Mutating a nanobody against an Amylolactobacillus acetyltransferase

The target is an acetyltransferase from Amylolactobacillus: MNITWHIKPFNKLSTMELFGLVRLRIAVFVTEQQITEPELDDQDLESYHVFGTDETGRVVGVARFFFEDSKLLVGRVAVDQSLRHAHIGSRMLIAIEDYVREHNLAETIYLHAQLYIKDFYLSLGYEPIGDIFLEADIKHIMMAKKLN

The starting binder is a 126-residue nanobody: QVQLQESGGGLVAAGGSLRLSCAASGNNFKPNRMGWYRQAPGKERELVASIFFAGYTIYADSVKGRFTISRDNAKNTVYLAMASLKPEDTAVYYCAAGLRSRGGGNLYSPERFDYWGQGTQVTVSS

Backbone model:
Amino acid sequence: MNITWHIKPFNKLSTMELFGLVRLRIAVFVTEQQITEPELDDQDLESYHVFGTDETGRVVGVARFFFEDSKLLVGRVAVDQSLRHAHIGSRMLIAIEDYVREHNLAETIYLHAQLYIKDFYLSLGYEPIGDIFLEADIKHIMMAKKLN
Amino acid sequence: QVQLQESGGGLVAAGGSLRLSCAASGNNFKPNRMGWYRQAPGKERELVASIFFAGYTIYADSVKGRFTISRDNAKNTVYLAMASLKPEDTAVYYCAAGLRSRGGGNLYSPERFDYWGQGTQVTVSS
Repeated sequence: MNITWHIKPFNKLSTMELFGLVRLRIAVFVTEQQITEPELDDQDLESYHVFGTDETGRVVGVARFFFEDSKLLVGRVAVDQSLRHAHIGSRMLIAIEDYVREHNLAETIYLHAQLYIKDFYLSLGYEPIGDIFLEADIKHIMMAKKLN
Repeated sequence: QVQLQESGGGLVAAGGSLRLSCAASGNNFKPNRMGWYRQAPGKERELVASIFFAGYTIYADSVKGRFTISRDNAKNTVYLAMASLKPEDTAVYYCAAGLRSRGGGNLYSPERFDYWGQGTQVTVSS
């Protein structure tokens, strides 16, 4: 499956790009996972937005990243439910890592991983740091990868 | 220790232009937001403009179309280009930087900023 990866600041998104990435986030976090916390927040304004489009232009994978306490934090990682066996998530994380290296944005990537998907990030070289915590009433663990 | 240093203030005639700069010193400092506040005598400090690391900008209504904020992330420096200056723009201008996007208040609130400069005077003569 051919996917084109895009990484853009909020203010460089077209209206259709924003619509596509938000549609996928709502499908995954609100509809599927039943998270009742507001899905869009001010962090969206400050973020680089990551999205993958298929050959038809449909958004099939999304993430965002921004700086918090001088750390580059990746969040809102989601893949189209029907495509989770196609390694889209791993390809997306690799695209983020390449972009961060190319632009010299950070030496380490941090993320708040939902606990049930911890092994996915472990397989990509992320390591847990600290204790399990709740975010939106879901168990999470902070994970980090040094990008040497 | 992080320090913010403003420069570029001064006296200018109405209709004129100035460009403020603010450099942040400190190791491993990557603020998600930098910006400018101003305070005229007897008035409360108010947001002029702010800019996120990724480039999104916020402006007070009173300066839209006249002022432009920008930042150089490699230098940890924020700029404010001020054009069509009015006597009402006379104030001390403060540079600010924030490490956190979450917090109390709205996007205009000074609570969103953790570090502040000492200020630079801008005086616009009529």

The site is largely acidic. One helical stretch of the target presents Asp42, Gln43, Leu45 and Glu46, and another Phe10 and Asn11. The target's strands supply Tyr48, Phe67 and Glu68, and its loops add Asp69, Ser70 and Leu105. All three binding loops of the nanobody, CDR1 to CDR3, reach this surface.

Every structure and effect described here comes from computational prediction of the interface, not from measurement. Numbering is sequential along each chain, and residues belong to the binder unless identified as the target's. Each step is compared with its parent, the best design up to that point.

Step 1 pairs Phe52Asp with Phe53Trp in CDR2, and predicted binding is greatly reduced. In the parent, Phe52 rests against target Glu46, and Phe53 against target Tyr48, Phe67 and Leu105. The variant has no reliable placement on the target. An aspartate beside a glutamate may be repelled, and tryptophan may be too large, but the two effects cannot be separated.

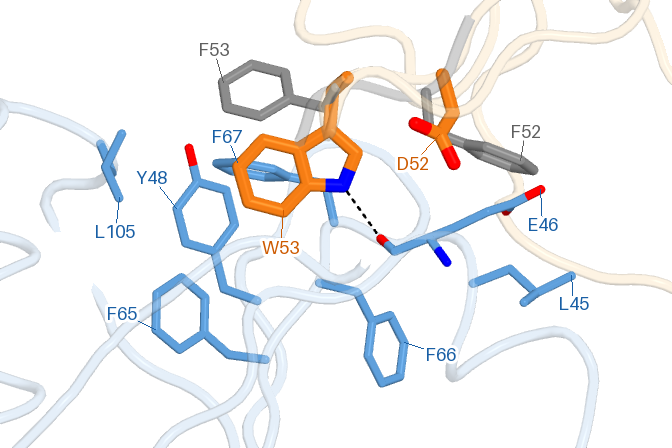
Phe52Asp and Phe53Trp near target Glu46, Tyr48, Phe67 and Leu105, with old side chains gray, new ones orange and target residues blue. Each close-up shows one of several predicted models, with close polar atoms joined by dashes; only those that persist from model to model count as bonds in the text.

In step 2, Ala54Gly in CDR2 is predicted to diminish binding. The alanine methyl lies against target Tyr48, whereas glycine only grazes that ring and its neighbors. Phe52 gains contact with target Leu45, which apparently does not make up for the lost packing or a looser backbone.

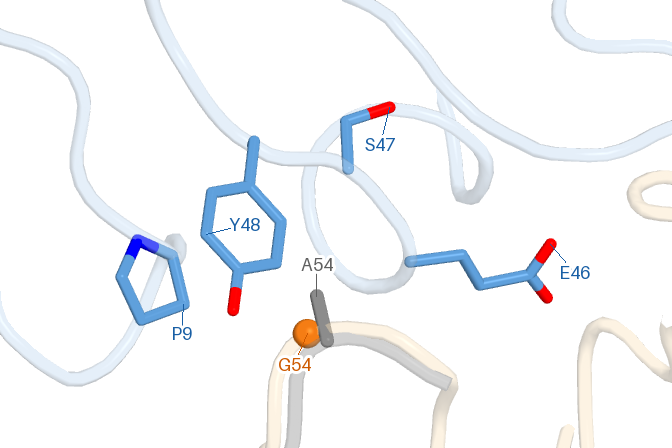
Ala54Gly with target Pro9, Glu46, Ser47 and Tyr48.

Step 3 combines Phe53Met in CDR2 with Arg112Leu in CDR3, reducing predicted binding. Methionine keeps target Phe67 but gives up target Tyr48 and Leu105, and leucine cannot replace the arginine's salt bridge to target Asp42. Either loss could be responsible. They come despite a new salt bridge from Arg33 to target Glu46 and packing of Phe52 against target Leu45.

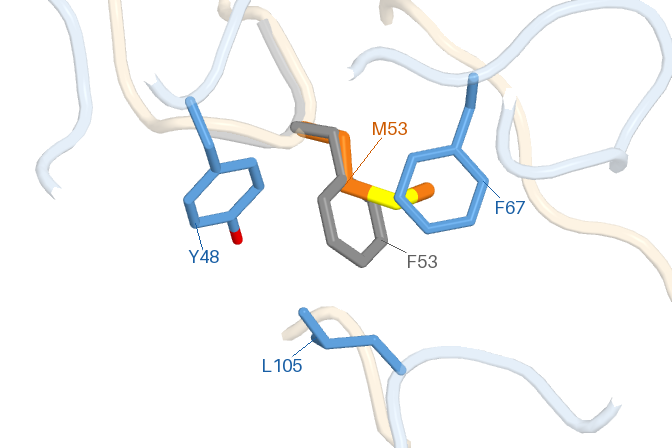
Phe53Met with target Tyr48, Phe67 and Leu105.

With Gly55His in CDR2, step 4, predicted binding falls sharply. The glycine backbone hydrogen-bonds to target Asn11, and with histidine there the binder cannot be placed with confidence. There may be too little room for a ring at this point in the loop.

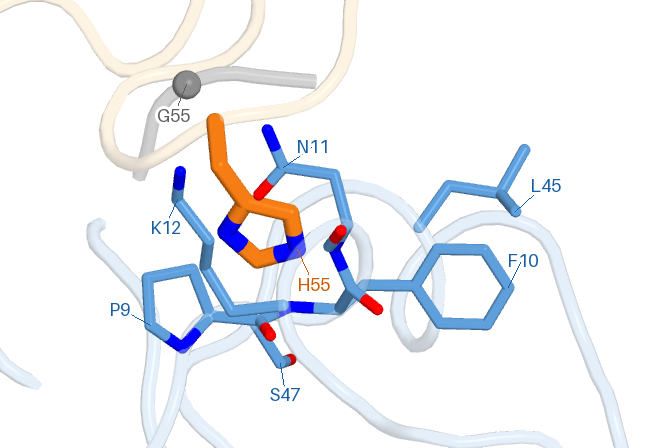
Gly55His laid onto the parent's pose, near target Pro9, Phe10, Asn11 and Lys12.

Step 5, Gly55Asp, is predicted to diminish binding. The backbone bond to target Asn11 survives, Arg33 forms a salt bridge with target Glu46, and Phe53 reaches target Phe65 and Phe66. These contacts do not explain the decline. Backbone strain or extra negative charge near an acidic site might.

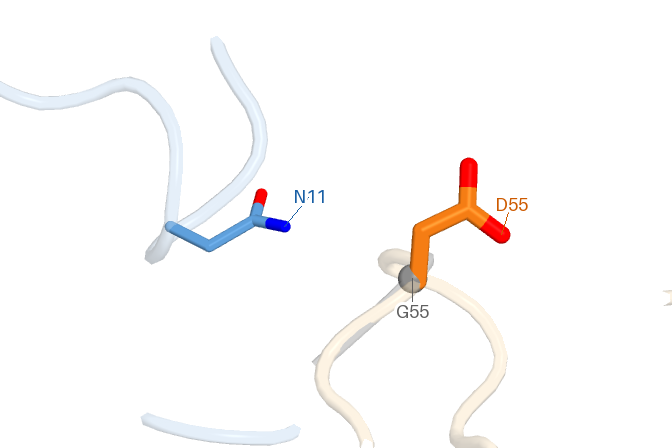
Gly55Asp beside target Asn11.

Step 6 introduces Gly55Leu, and predicted binding is greatly reduced. The parent's arrangement, with its bond to target Asn11, gives way to an uncertain pose. All three replacements fare worse than glycine, the bulkier two most of all, suggesting a tight space or a backbone shape that glycine adopts most easily.

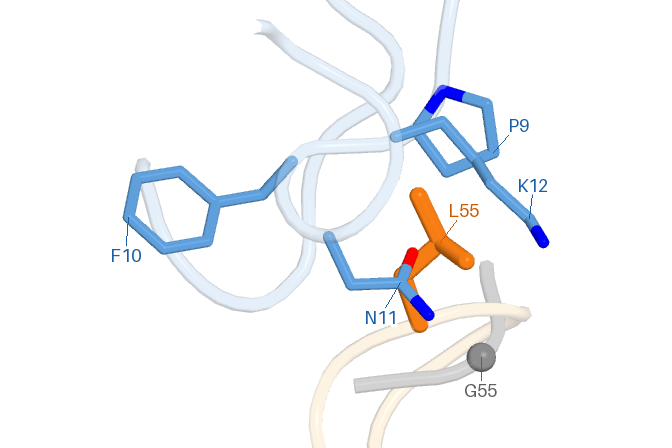
Gly55Leu laid onto the parent's pose, near target Pro9, Phe10, Asn11 and Lys12.

In step 7, Phe52Val and Phe53Leu together reduce predicted binding. Valine still meets target Glu46, but of its predecessor's three partners leucine retains only target Phe67. In CDR1, Asn32 loses its hydrogen bonds to target Glu46 and the target Phe67 backbone, while Arg33 gains a salt bridge to target Glu46. The smaller aliphatic pair seems to fill this surface less well than two flat rings.

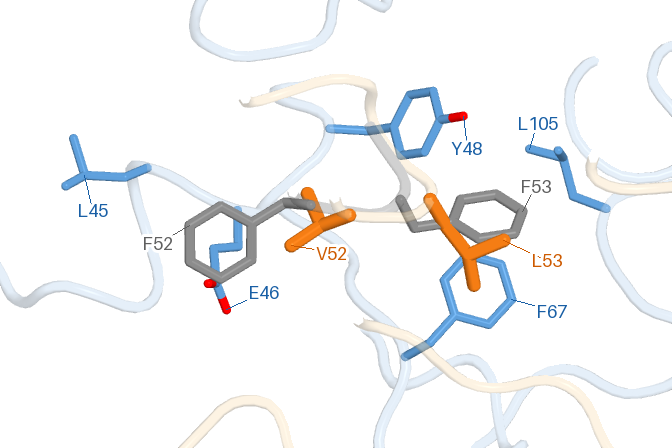
Phe52Val and Phe53Leu with target Glu46, Tyr48, Phe67 and Leu105.

Step 8, Leu99Gly in CDR3, is predicted to diminish binding severely. The backbone-to-backbone hydrogen bond with target Asp69 disappears, as does the bond from Ser101 to target Gln43. Glycine has the atoms to make the same backbone bond, so the side chain probably matters by holding the loop in shape.

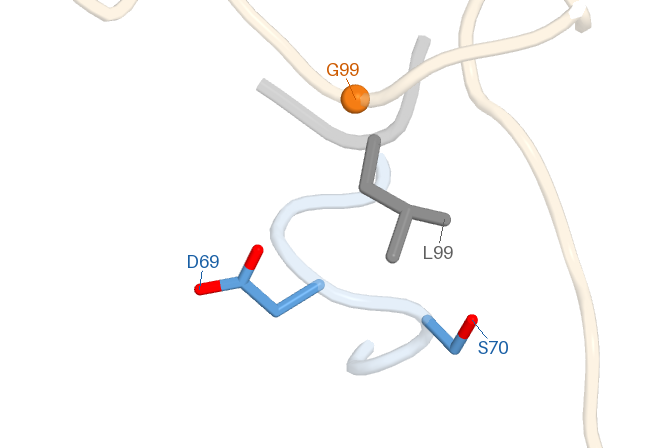
Leu99Gly with target Asp69 and Ser70.

Step 9 joins Phe52Tyr to Arg100Glu in CDR3, and predicted binding is reduced. Tyrosine preserves the contact with target Glu46. Arg100 lies against target Glu68, whereas glutamate only brushes target Glu68 and Asp69. Asn32 also loses its bond to the target Phe67 backbone, and Arg112 its salt bridge to target Asp42. Repulsion between acids is plausible, though the tyrosine may share the cost.

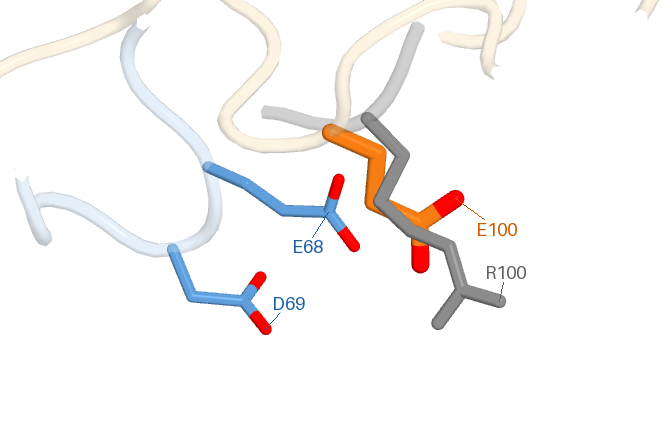
Arg100Glu with target Glu68 and Asp69.

In step 10, Phe52Leu alone greatly reduces predicted binding. Leucine still touches target Glu46, but Gly55 lets go of target Asn11, and Tyr56 of target Leu45. Meanwhile Arg33 pairs with target Glu46, and Leu107 meets target Leu45. The ring may help position CDR2, although the contacts do not explain why this costs more than the double mutation containing valine.

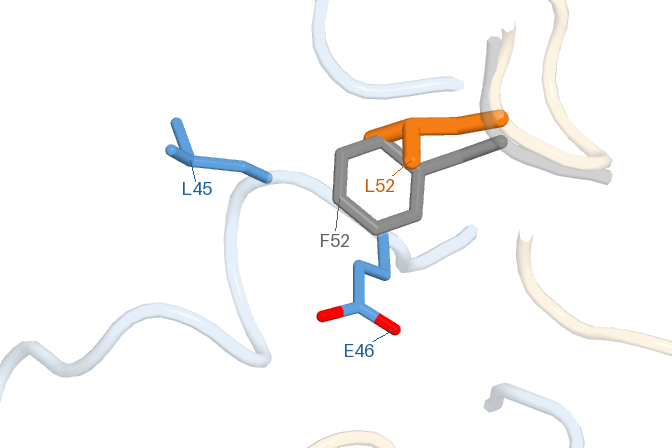
Phe52Leu with target Leu45 and Glu46.

Step 11 places Phe29Pro in CDR1 and is predicted to diminish binding. Phenylalanine hardly reaches target Ser70. Proline makes a backbone hydrogen bond to it, but Lys30 loses its own. One bond is thus traded for another, and the cost may lie in reshaping the loop.

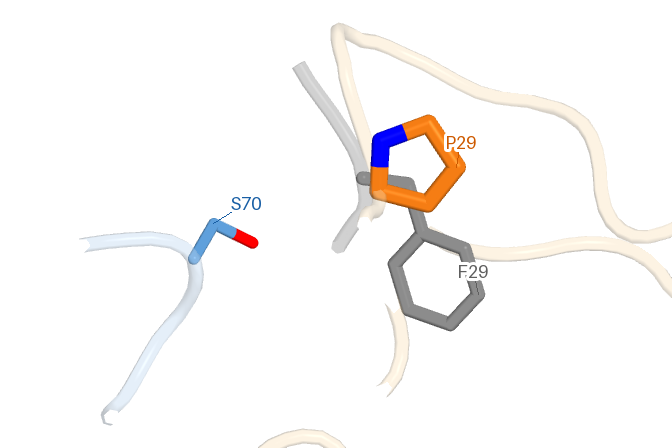
Phe29Pro beside target Ser70.

With Arg100Val in step 12, predicted binding is reduced. The short, branched valine only skims target Glu68 and Asp69, losing the arginine's packing against the former, though Phe52 picks up target Leu45. Together with step 9, this suggests that a long, positive side chain suits this acidic edge.

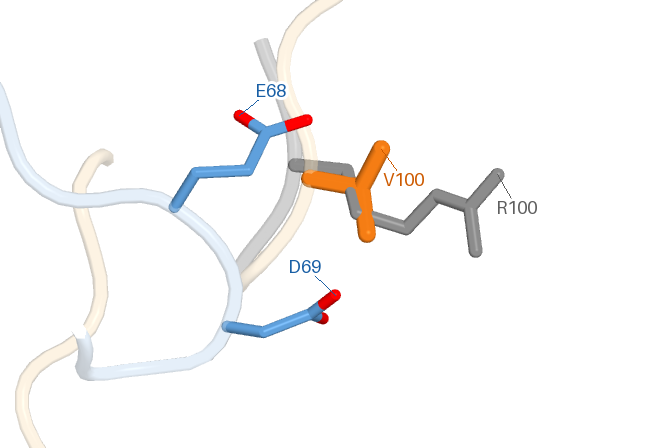
Arg100Val with target Glu68 and Asp69.

Step 13, Leu99Thr, leaves predicted binding essentially unchanged, and the parent is retained. Threonine keeps the backbone bond to target Asp69. Set beside the glycine result, this implies that the position needs a side chain to restrain the backbone, but not necessarily a large hydrophobic one.

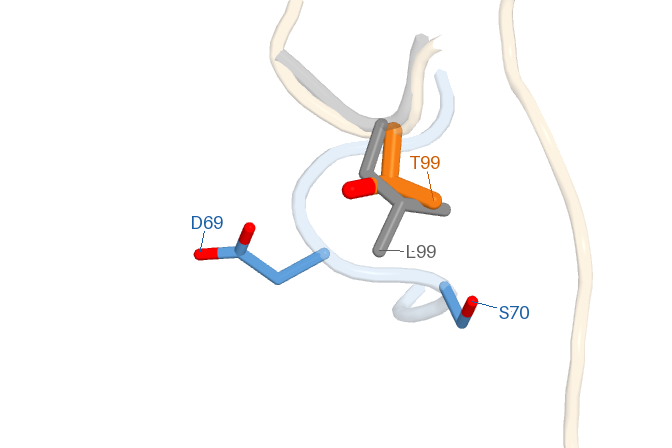
Leu99Thr with target Asp69 and Ser70.

In step 14, Gly103Arg in CDR3 is predicted to boost binding, and the variant becomes the parent. Neither residue makes a lasting contact with the target. Instead, Arg100 gains packing and a salt bridge with target Asp69, while Gly55 loses its bond to target Asn11. The benefit looks indirect, perhaps from a less flexible loop or more positive charge facing an acidic surface.

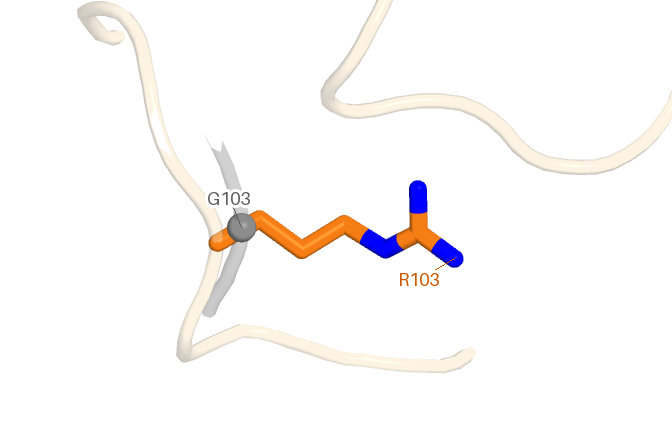
Gly103Arg, with no target residue close enough to be drawn.

Step 15 makes the neighboring mutation Gly104Asn, which improves predicted binding and is carried forward. Glycine has no stable contact, and asparagine only grazes target Asp41 and Asp42. The larger change is at Arg103, which now lies against target Asp41 and Gln43 and forms a backbone-to-backbone hydrogen bond with target Asp42. Arg100 gives up its packing against target Asp69. Asparagine may favor a loop shape that brings its neighbor onto the target.

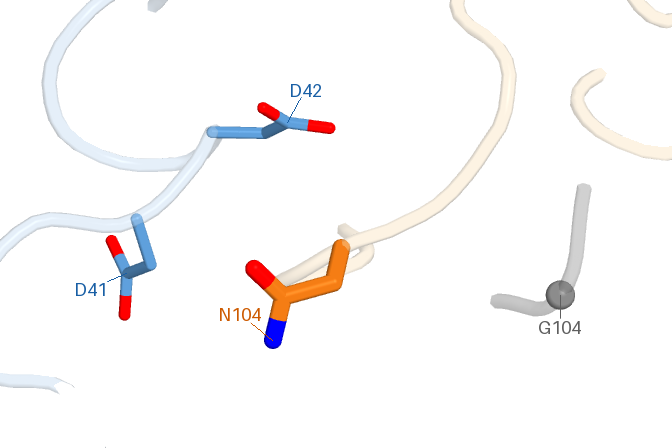
Gly104Asn near target Asp41 and Asp42, with the old binder laid onto the new pose.

Step 16, Ala54Phe, is predicted to diminish binding. Where alanine touches target Tyr48, the ring also reaches target Ser47, Phe65 and Phe67. However, Phe53 loses target Tyr48 and Leu105, so the new ring seems to gain its contacts by displacing its neighbor. With glycine also unfavorable, a methyl appears to be about the size this position accommodates.

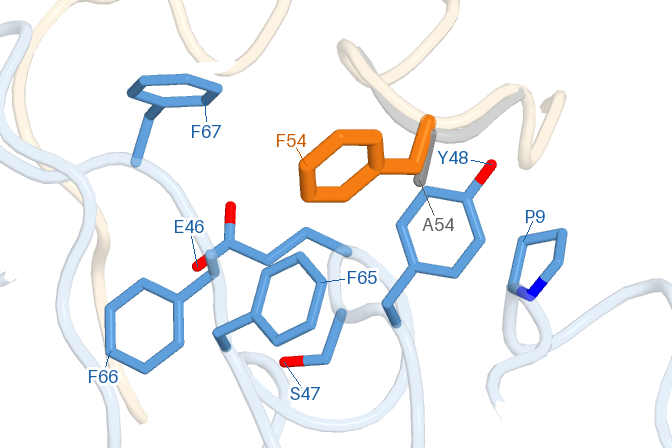
Ala54Phe with target Ser47, Tyr48, Phe65 and Phe67.

Step 17 combines Gly98Ala and Leu99Ile in CDR3; predicted binding is improved, and both pass into the parent. Position 98 has no persistent target contact before or after. Isoleucine keeps the backbone bond to target Asp69 and adds packing against it. Further contacts form between Ala54 and target Pro9, Ser101 and target Glu68, and Leu107 and target Leu45, while Asn32 loses its bond to target Glu46. Both mutations restrict backbone freedom and could steady the loop, but neither can be credited alone.

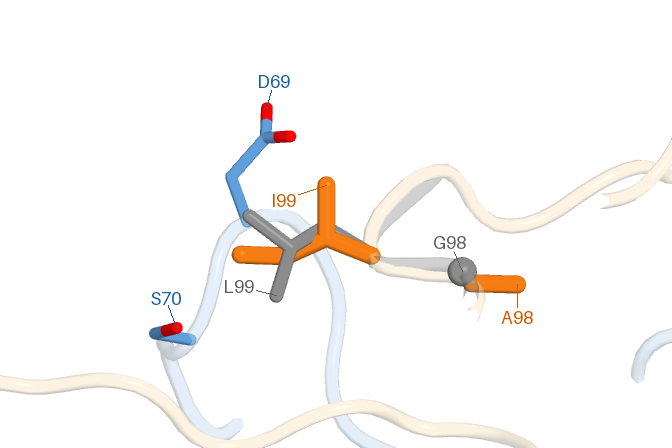
Gly98Ala and Leu99Ile with target Asp69 and Ser70.

In step 18, Arg103Lys and Leu107Met in CDR3 greatly reduce predicted binding. In the parent, Arg103 contacts target Asp41, Asp42 and Gln43 and forms a salt bridge with target Glu135, despite the like charge of nearby target Arg76. Leu107 rests on target Asp42 and Leu45. No dependable pose emerges for the variant. Lysine keeps the charge but lacks arginine's flat, multiply hydrogen-bonding tip, and methionine is more flexible than leucine, so either could be at fault.

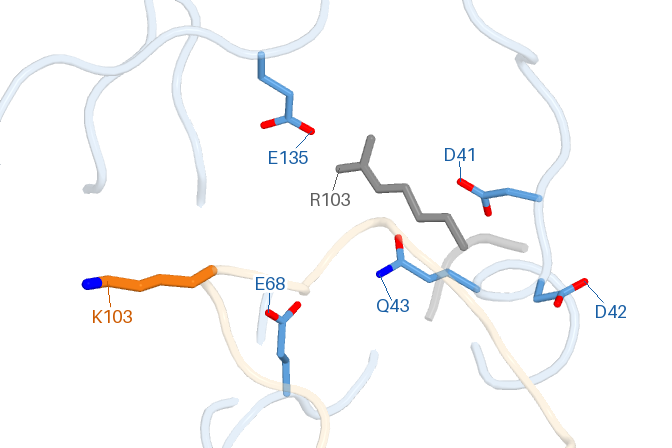
Arg103Lys laid onto the parent's pose, near target Asp41, Asp42, Gln43 and Glu135.

The best design overall comes from step 17. It carries Gly98Ala, Leu99Ile, Gly103Arg and Gly104Asn, all in CDR3. Its interface is modelled with confidence, and its predicted binding is greatly improved over the start.

Its sequence is: QVQLQESGGGLVAAGGSLRLSCAASGNNFKPNRMGWYRQAPGKERELVASIFFAGYTIYADSVKGRFTISRDNAKNTVYLAMASLKPEDTAVYYCAAAIRSRRNGNLYSPERFDYWGQGTQVTVSS

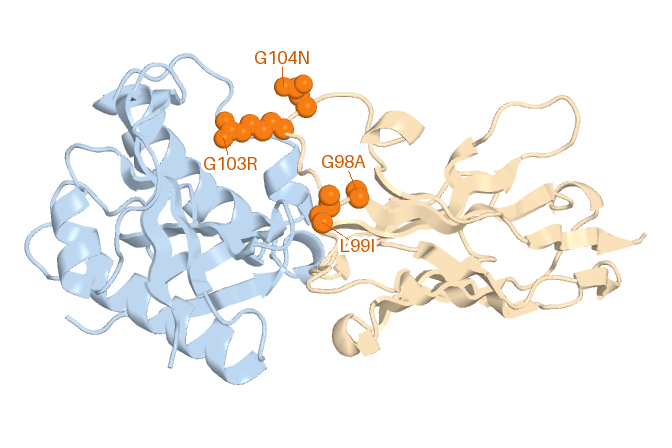
The whole final complex, with the target pale blue, the binder pale orange and the side chains that differ from the start as orange spheres.

The predictions favor a binder whose CDR2 fits the target closely: Phe52 against target Glu46, Phe53 across target Tyr48, Phe67 and Leu105, a small alanine at 54 and glycine at 55. Every variant that alters this loop lowers predicted binding. Other contacts persist from the start but are not tested by mutation. Tyr56 covers target Phe10 and Leu45, while Asn28, Lys30 and Asn32 between them hydrogen-bond to target Ser70, Leu105 and Phe67. Ser101 bonds to target Gln43 and Glu46.

In CDR3, the predictions favor fewer glycines and positive charge toward the acidic surface. Position 99 is best served by a side chain that preserves the backbone bond to target Asp69, as leucine, threonine and isoleucine all do, with isoleucine alongside Ala98 the best combination seen. Arginine is favored at 100 and 103, with Asn104 next to the latter. Leu107 and Arg112, both on target Asp42, are worth keeping, though each is changed only as part of a pair. The predictions argue against glycine at 54 or 99, bulk at 54 or 55, proline at 29, aliphatic replacements for the CDR2 phenylalanines, and new acidic residues facing this site.